# Binding PilH: a walk across the interface

The target is PilH, the twitching motility two-component system response regulator from Pseudomonadota.

Target sequence: MSKKILVVDDDPVQQQHISNLLSSVDAELILAANGQQGVTKALEELPDLILMDVVMPEVDGFAACRQITSMAETRNIPVVIVSSKNQEADKVWAQLQGAKAMIAKPFADQELLARVNEFL

Starting binder sequence: SERERLRETMEGLAEKVEKFIKWARENGLDKSEAFREFEELYNELKRKIRDGDFTYKDFFRLDREMYELLKKILQ

The predicted pose of the binder on its target:
């Protein structure tokens, strides 16, 4: 059974870029356009990995990550945060929210693929 | 249930923040006004969990305010 990756990002250009990069990975992609959709689809689809953008309107990626990593249904799903917020405090907060890793934007294609392969 | 999920979310936040508070004290980061305010939010969070007096709005507000204060504590 193939793996599933949920990509949560409200920027359609970034979503398309990540989708193109992940075309080389043997996984089904599930797309969400905001934090709330991300939480809902994590519960519905139980993906094997979540890539979570932080800066989104209403429900940001940190809050979405906290919900996913705390709920019994989804707490074991690895979440990798992808963020332009990359100061030390942001890394500490991401870890506190239960993220397995954080990728700083802008990122090299190889960096994204390496993290995906690490946690998938 | 949505109520159980919200409780789990609030408890998860409280658990991780408690570890941060202990770490900050051990590392001398507990002297600022921002840290005192962070502790007050943690205490509010614990009370809300204990009393069952919480909503998603409470979670999002506490989460955001704690993040902003954590940035001040570490910067």
């Amino acid at each position: 059974m193939s793996k599933k990756i949920l990509v949560v990002d409200d920027d359609p250009v970034q979503q398309q870029h990540i989708s193109n990069l992940l075309s080389s990975v043997d996984a089904e992609l599930i797309l969400a356009a905001n934090g709330q959709q991300g939480v809902t689809k994590a519960l519905e689809e139980l993906p094997d990995l979540i890539l979570m953008d932080v800066v989104m309107p209403e429900v940001d990626g940190f809050a979405a990550c906290r919900q996913i990593t705390s709920m019994a249904e989804t707490r074991n799903i690895p979440v990798v945060i992808v963020s332009s917020k990359n100061q030390e405090a942001d890394k500490v907060w991401a870890q506190l929210q239960g993220a397995k890793a954080m990728i700083a934007k802008p990122f090299a294609d190889q960096e994204l693929l390496a993290r995906v392969n690490e946690f998938l | 249930s949505e109520r159980e999920r919200l409780r789990e979310t609030m408890e998860g936040l409280a658990e991780k923040v408690e570890k941060f508070i202990k770490w900050a004290r051990e590392n001398g980061l507990d002297k600022s006004e921002a840290f005192r305010e962070f502790e007050e939010l943690y205490n509010e969070l614990k009370r809300k969990i204990r009393d069952g007096d919480f909503t998603y709005k409470d979670f999002f507000r506490l989460d955001r305010e704690m993040y902003e204060l954590l940035k001040k504590i570490l910067q």

Every structure and every outcome here is computed; no measurement of affinity stands behind any of them, and whether any of these designs really binds is unknown.

## Helix 3 of the binder, beside Trp93 and Arg66

The first variant is Y67F. Tyr67 sits on the binder's third helix, where it lies against the target's Phe62 and Trp93 and hydrogen-bonds to the target's Asp90. Phe keeps the aromatic ring and drops the hydroxyl.

The result is a large predicted loss, so the swap is dropped and the parent sequence stays as it was. Phe67 still rests on Trp93, but the contacts with Phe62 and Asp90 are gone. The likely reason is the missing hydroxyl, which leaves Asp90 without its polar partner.

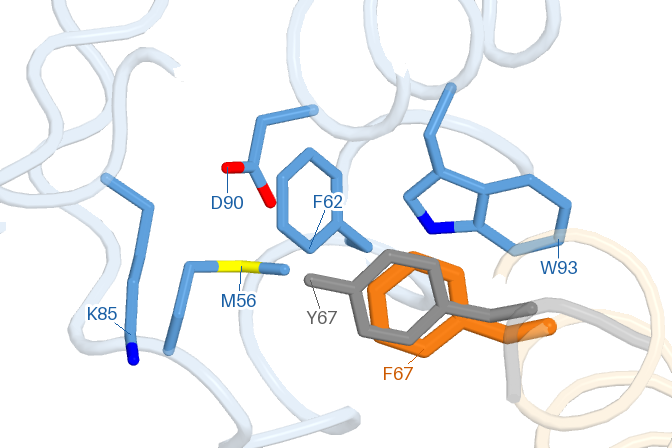
Y67F, with the old side chain in gray, the new one in orange and the target's residues, including Phe62, Asp90 and Trp93, in blue. The close-ups each come from a single predicted structure, whose polar contacts are dashed; only those that persist from model to model count as bonds in the text.

Next comes F59H, also on helix 3. In the parent sequence, Phe59 covers the target's Ala63, Arg66 and Gln67. His is a smaller ring, and a more polar one.

This is a plain predicted loss, and Phe59 stays. His59 hydrogen-bonds to Arg66 and still touches Arg66 and Gln67, but no longer Ala63. Away from the swap, the binder's Glu8 loses its salt bridge with the target's Arg75. The contacts leave the cause open: a new hydrogen bond appears, and the computed ranking still falls.

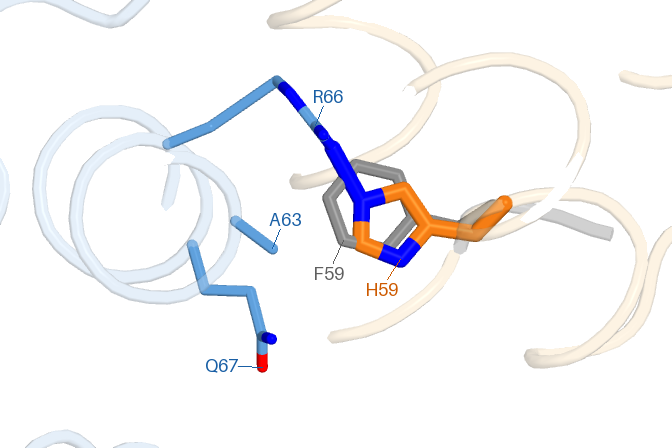
F59H, drawn with the target's Ala63, Arg66 and Gln67.

F59W tests the same position with a larger aromatic side chain. The residue being replaced is again Phe59, with its contacts to Ala63, Arg66 and Gln67.

The prediction is a large loss, and the swap is not kept. The model cannot place this variant with confidence, so there are no new contacts to interpret. Size is a reasonable suspect, since Trp needs more room than Phe.

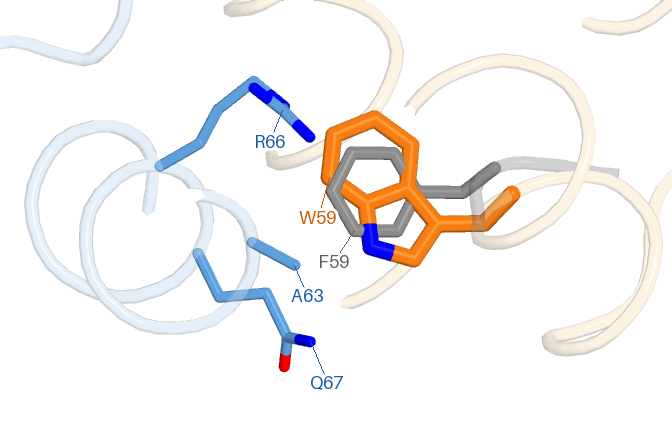
F59W, drawn with the target's Ala63, Arg66 and Gln67.

## Between Arg66 and the Met71 loop

G12Q moves us to the binder's first helix. Gly12 has no side chain, and its own backbone hydrogen-bonds to the target's Arg66. Gln brings a long polar side chain to that spot.

A large predicted loss follows, and Gly12 remains. Gln12 now lies against the target's Ser70, and the backbone bond to Arg66 is no longer seen. Nearby, Glu8 loses its contacts with Met71, Ala72 and Glu73, while the binder's Lys71 comes close to the target's Lys85, like charge facing like. Probably there is little space for a side chain where the helix runs this near the target.

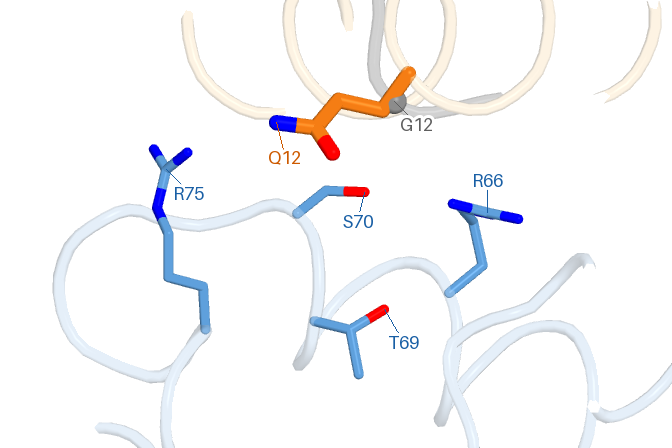
G12Q, drawn with the target's Arg66, Thr69, Ser70 and Arg75.

Back on helix 3, F59V replaces the ring that covers Ala63, Arg66 and Gln67 with a short, branched, nonpolar side chain.

The computed outcome is a large loss, so Phe59 is retained. Val59 makes only slight contact with Arg66. The binder's Asp63 picks up a salt bridge with that same arginine, yet Glu8 gives up its contacts with Met71, Ala72 and Arg75. Val may simply offer too little here, having neither the surface of Phe nor a polar group to set beside Arg66.

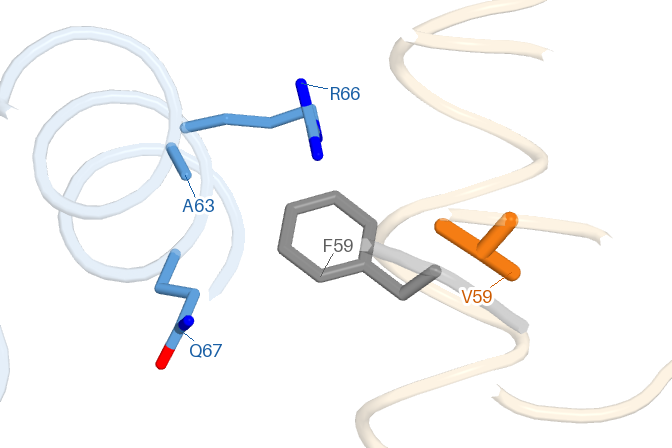
F59V, drawn with the target's Ala63, Arg66 and Gln67.

The next variant is E8W, on helix 1. Glu8 is a busy residue. It touches Met71, its side chain hydrogen-bonds to the backbone of Ala72, and it forms a salt bridge with Arg75. It also sits near Glu73, a negative charge like its own.

For Trp, the prediction is a large loss, and the parent sequence is unchanged. Trp8 only grazes Ser70, Met71 and Ala72. Elsewhere, the binder's Thr9 reaches Arg66 and Leu13 reaches Trp93. The bulky ring seems to find no good resting place on this stretch of the target.

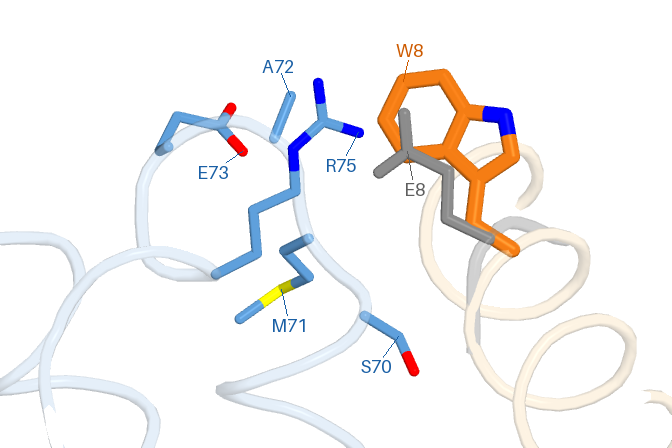
E8W, drawn with the target's Ser70, Met71, Ala72, Glu73 and Arg75.

F59Q returns to the spot over Ala63, Arg66 and Gln67, this time trading Phe59's ring for a long, polar, uncharged side chain.

Here there is no real predicted change. The swap is not carried forward, and Phe59 stays. Gln59 has only a light touch on Arg66, while Asp63 forms a salt bridge with Arg66 and the binder's Phe60 lets go of Ala63. On contacts alone one might expect worse. Perhaps a polar side chain of this length is comfortable beside Arg66 and Gln67, but the model does not show it directly.

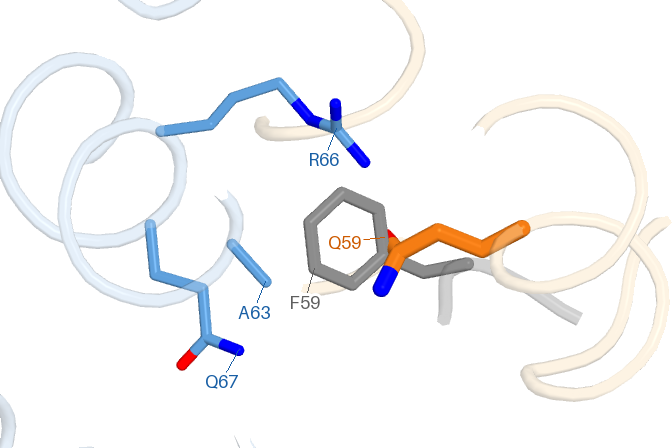
F59Q, drawn with the target's Ala63, Arg66 and Gln67.

E8K reverses the charge at position 8. Recall what Glu8 does in the parent sequence: it touches Met71, bonds to the backbone of Ala72, pairs with Arg75 and sits close to Glu73.

The model gives a large predicted loss, and Glu8 holds its place. Lys8 makes only a faint contact with Ser70, and no pairing with Glu73 appears. A plausible reason is that the new positive charge sits in the neighborhood of Arg75, which is positive too.

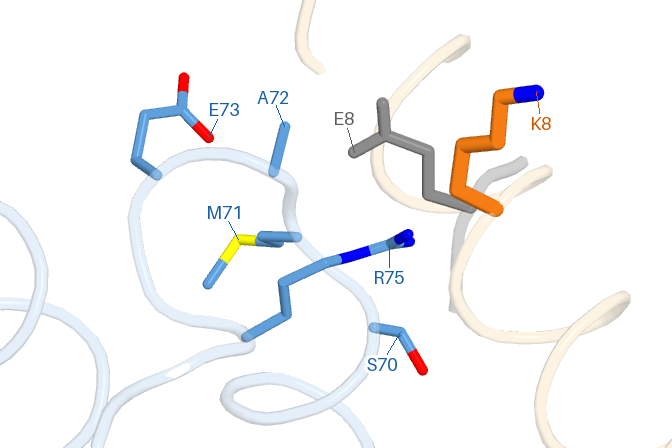
E8K, drawn with the target's Ser70, Met71, Ala72, Glu73 and Arg75.

## The Glu73 side, and a helix away from the target

R5F sits near the start of helix 1. Arg5 lies along the target's Leu43 and Met71 and forms a salt bridge with Glu73. Phe could still meet the two nonpolar residues, but it carries no charge.

The outcome is a large predicted loss, and Arg5 is kept. No reliable placement comes out of the model, so the new contacts are unknown. The lost charge opposite Glu73 is the likeliest reason.

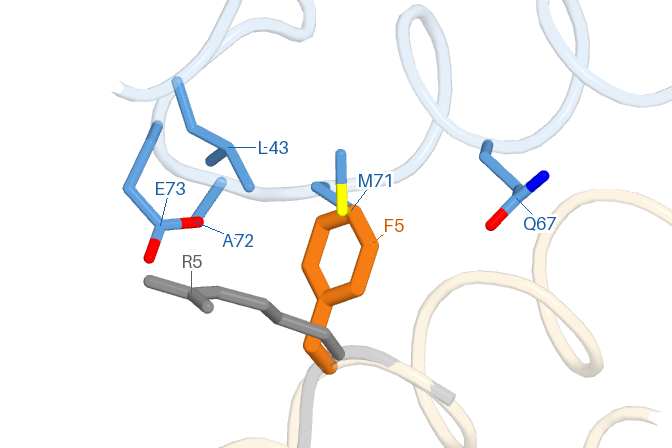
R5F, with the variant laid onto the earlier design's pose, and the target's Leu43, Gln67, Met71, Ala72 and Glu73.

E37K is on the binder's second helix. Glu37 has no lasting contact with the target, and the swap turns its negative charge into a positive one.

This one is a predicted gain, and E37K joins the parent sequence. Lys37 has no lasting contact with the target either, so the interface does not explain the result. An effect of charge at longer range is possible, but nothing in the model confirms it.

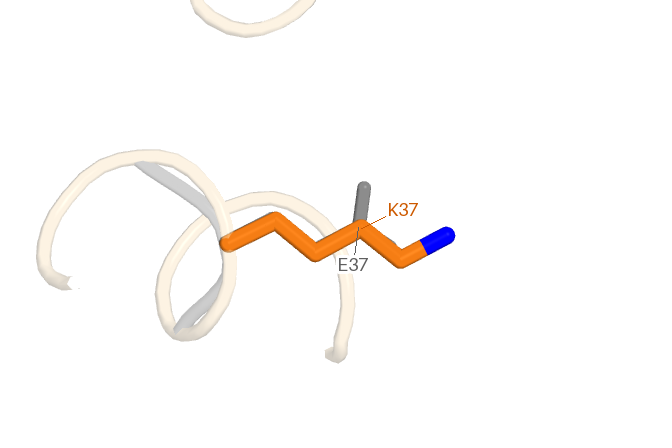
E37K, where no target residue is close enough to be drawn.

E8A comes next, made on the parent sequence that now carries Lys37. In this model Glu8 still touches Met71, bonds to the backbone of Ala72 and lies near Glu73, but its salt bridge with Arg75 is no longer listed. Ala removes nearly the whole side chain.

The result is another predicted gain, and E8A is carried forward. Ala8 itself hardly meets the target, with a slight contact at Ser70. Further along helix 1, Leu13 and Val17 now reach Trp93, and on helix 3 Phe60 touches Gln67. The likely benefit is that a negative charge leaves the vicinity of Glu73 with no bulk or new charge in its place.

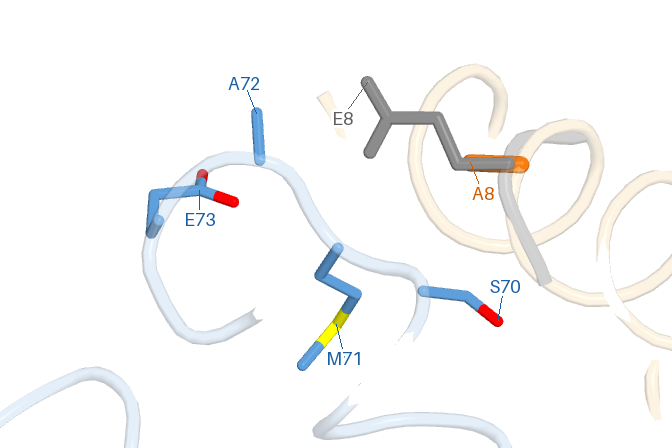
E8A, drawn with the target's Ser70, Met71, Ala72 and Glu73.

## Helix 3, from Asp60 to Trp93

R64F concerns an arginine on helix 3. Arg64 forms a salt bridge with the target's Asp60, and its side chain hydrogen-bonds to the backbone of Glu58.

Phe64 brings a large predicted loss, and the swap is left out. The new side chain has no lasting contact with the target. Val17 also loses Trp93, and both Phe59 and Asp63 lose Ala63. The simplest inference is that Asp60 wants a positive charge nearby, and Phe has none.

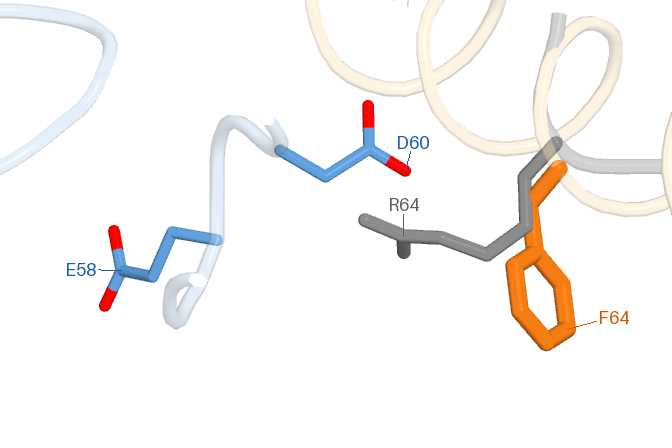
R64F, drawn with the target's Glu58 and Asp60.

F60L trades an aromatic side chain for a smaller nonpolar one. In the current parent sequence, Phe60 lies against the target's Val59, Ala63 and Gln67.

The computed outcome is a gain, and F60L joins the parent sequence. Leu60 keeps only Val59. Its neighbor on the binder, Tyr56, now touches Val59 and hydrogen-bonds to the target's Gln36 and Gln67. Perhaps the smaller Leu leaves room for Tyr56 to settle there.

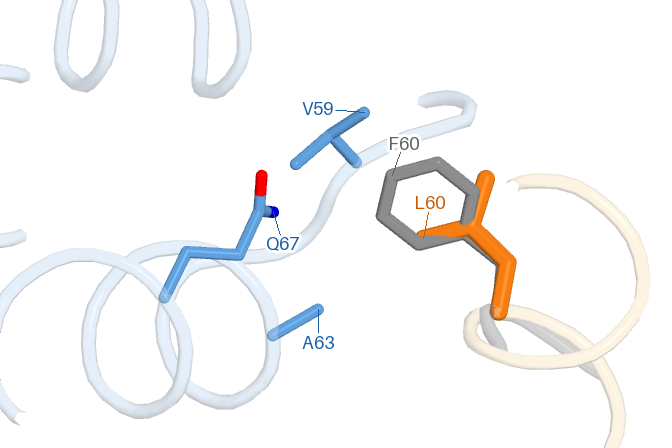
F60L, drawn with the target's Val59, Ala63 and Gln67.

L70N takes us toward the far end of helix 3. Leu70 sits on the target's Ala89, Val92 and Trp93, a largely nonpolar patch, and Asn is polar.

The model sees no meaningful change, so Leu70 remains. Asn70 still touches Trp93, and its side chain hydrogen-bonds to the backbone of Ala89. Leu13 and Val17 lose Trp93, while the binder's Phe38 reaches it. The new hydrogen bond may make up for the nonpolar contact given away.

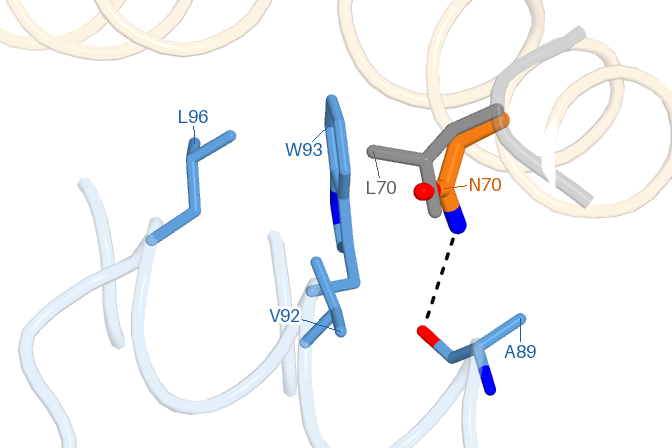
L70N, drawn with the target's Ala89, Val92, Trp93 and Leu96.

## Both helices again, from Met71 to Gln36

R5I revisits the residue that touches Leu43 and Met71 and pairs with Glu73. Ile is nonpolar, like Phe, but has no ring.

It comes out as a large predicted loss, and Arg5 stays. Ile5 keeps Met71 but loses Leu43 and the salt bridge. There are knock-on changes too: Leu60 loses Val59, and Asp63 loses its hydrogen bond to the target's Gln97. As with Phe at this position, the missing positive charge opposite Glu73 is the likely reason.

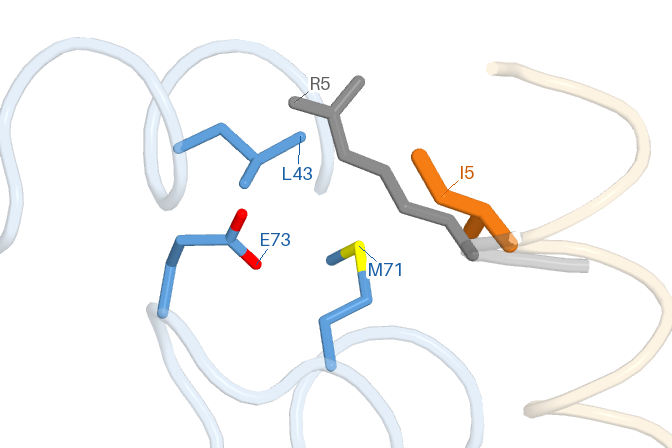
R5I, drawn with the target's Leu43, Met71 and Glu73.

R64K exchanges one positive side chain for another. In the present parent sequence, Arg64 pairs with Asp60.

The predicted ranking hardly moves, and Arg64 is retained. Lys64 touches Asp60 only lightly. That the ranking holds up fits the idea that a positive charge near Asp60 matters more than the exact side chain carrying it.

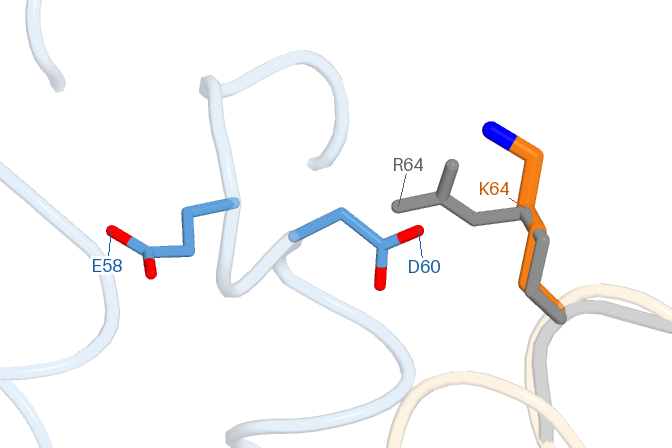
R64K, drawn with the target's Glu58 and Asp60.

L70Q places a longer polar side chain where Leu70 meets Ala89, Val92 and Trp93.

The result is a large predicted loss, and Leu70 stays. Gln70 touches Trp93 and hydrogen-bonds to Arg66, but the whole binder sits differently on the target, so contacts cannot be compared one for one. Gln is longer than Asn, and that extra length may be what this spot does not accommodate.

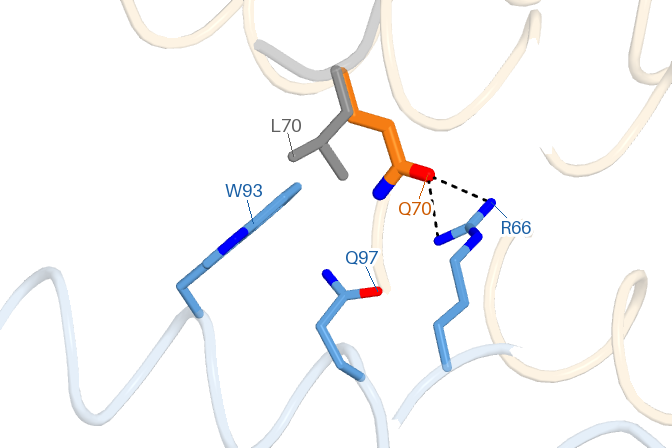
L70Q, with the old binder laid onto the new pose, and the target's Arg66, Trp93 and Gln97.

Y67V returns to the tyrosine that touches Phe62 and Trp93 and hydrogen-bonds to Asp90. Val has neither ring nor hydroxyl.

The model predicts a large loss, and Tyr67 keeps its place. The variant's position on the target is too uncertain to read contacts from. Like Phe, Val cannot offer Asp90 a hydrogen bond, which probably counts against it.

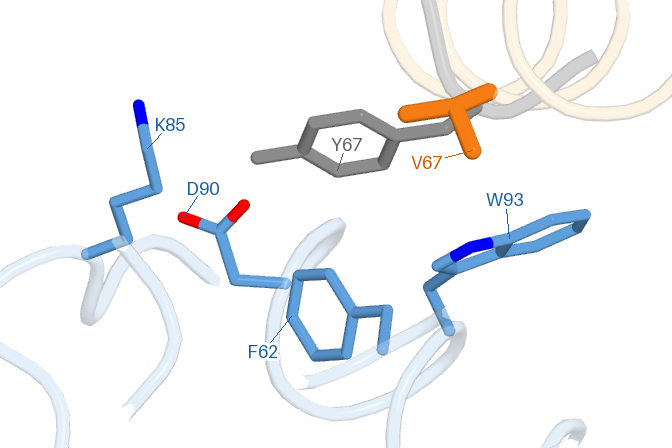
Y67V, drawn with the target's Phe62, Lys85, Asp90 and Trp93.

Y56W replaces Tyr56, which touches Val59 and Gln67 and hydrogen-bonds to Gln36 and Gln67. Trp is aromatic as well, but larger.

Once more there is a large predicted loss, and Tyr56 is kept. Trp56 touches only Gln67, and Asp63 loses its hydrogen bond to Gln97. The loss of both of Tyr56's hydrogen bonds is the likely cause, though Trp's size may add to it.

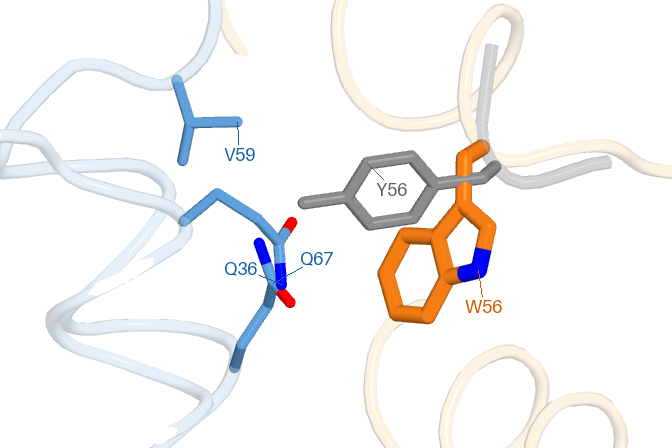
Y56W, drawn with the target's Gln36, Val59 and Gln67.

## The design that stands at the end

The best design overall is the parent sequence as it now stands, with E37K, E8A and F60L. Against the starting binder, it shows a large predicted gain.

Final binder sequence: SERERLRATMEGLAEKVEKFIKWARENGLDKSEAFRKFEELYNELKRKIRDGDFTYKDFLRLDREMYELLKKILQ

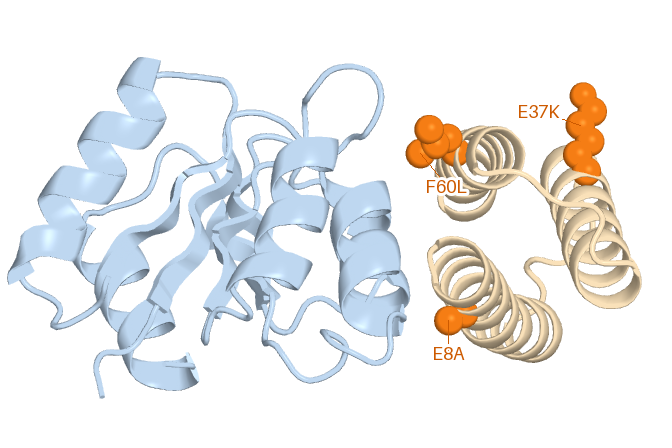
The whole final complex, with the target in pale blue, the binder in pale orange and the side chains that differ from the start as orange spheres.

## What PilH wants from a binder

The predictions favor charge and polarity in a few exact places. Position 5 wants a positive side chain facing Glu73, since both nonpolar replacements lose heavily. Position 64 wants a positive one near Asp60, where Lys does about as well as Arg. Position 67 favors Tyr, which pairs a ring against Phe62 and Trp93 with a hydrogen bond to Asp90. Tyr56, bonded to Gln36 and Gln67, also looks worth keeping, though only Trp has been tried against it.

Other positions turn on size and fit. Gly12 is best left without a side chain, as far as one swap can show. Position 8 favors small, neutral Ala over Glu, Lys or Trp. Position 60 favors Leu over Phe. At position 59, Phe and Gln come out about level, while His, Trp and Val fall behind, so neither an aromatic ring nor polarity alone is the rule. Position 70 accepts Leu or Asn, but not Gln.

Around Trp93, Leu96, Ala89 and Val92, the final model relies on mostly nonpolar side chains, among them Leu13, Val17, Phe20, Met66 and Leu74. None of those five has been swapped, so their importance is read from contacts alone.

What the predictions disfavor is removing the charge partners of Glu73 and Asp60, removing the hydrogen bond to Asp90, and putting bulk at positions 8 or 12. The gain from E37K is a reminder that a residue away from the interface can shift the computed ranking for reasons the contacts do not reveal.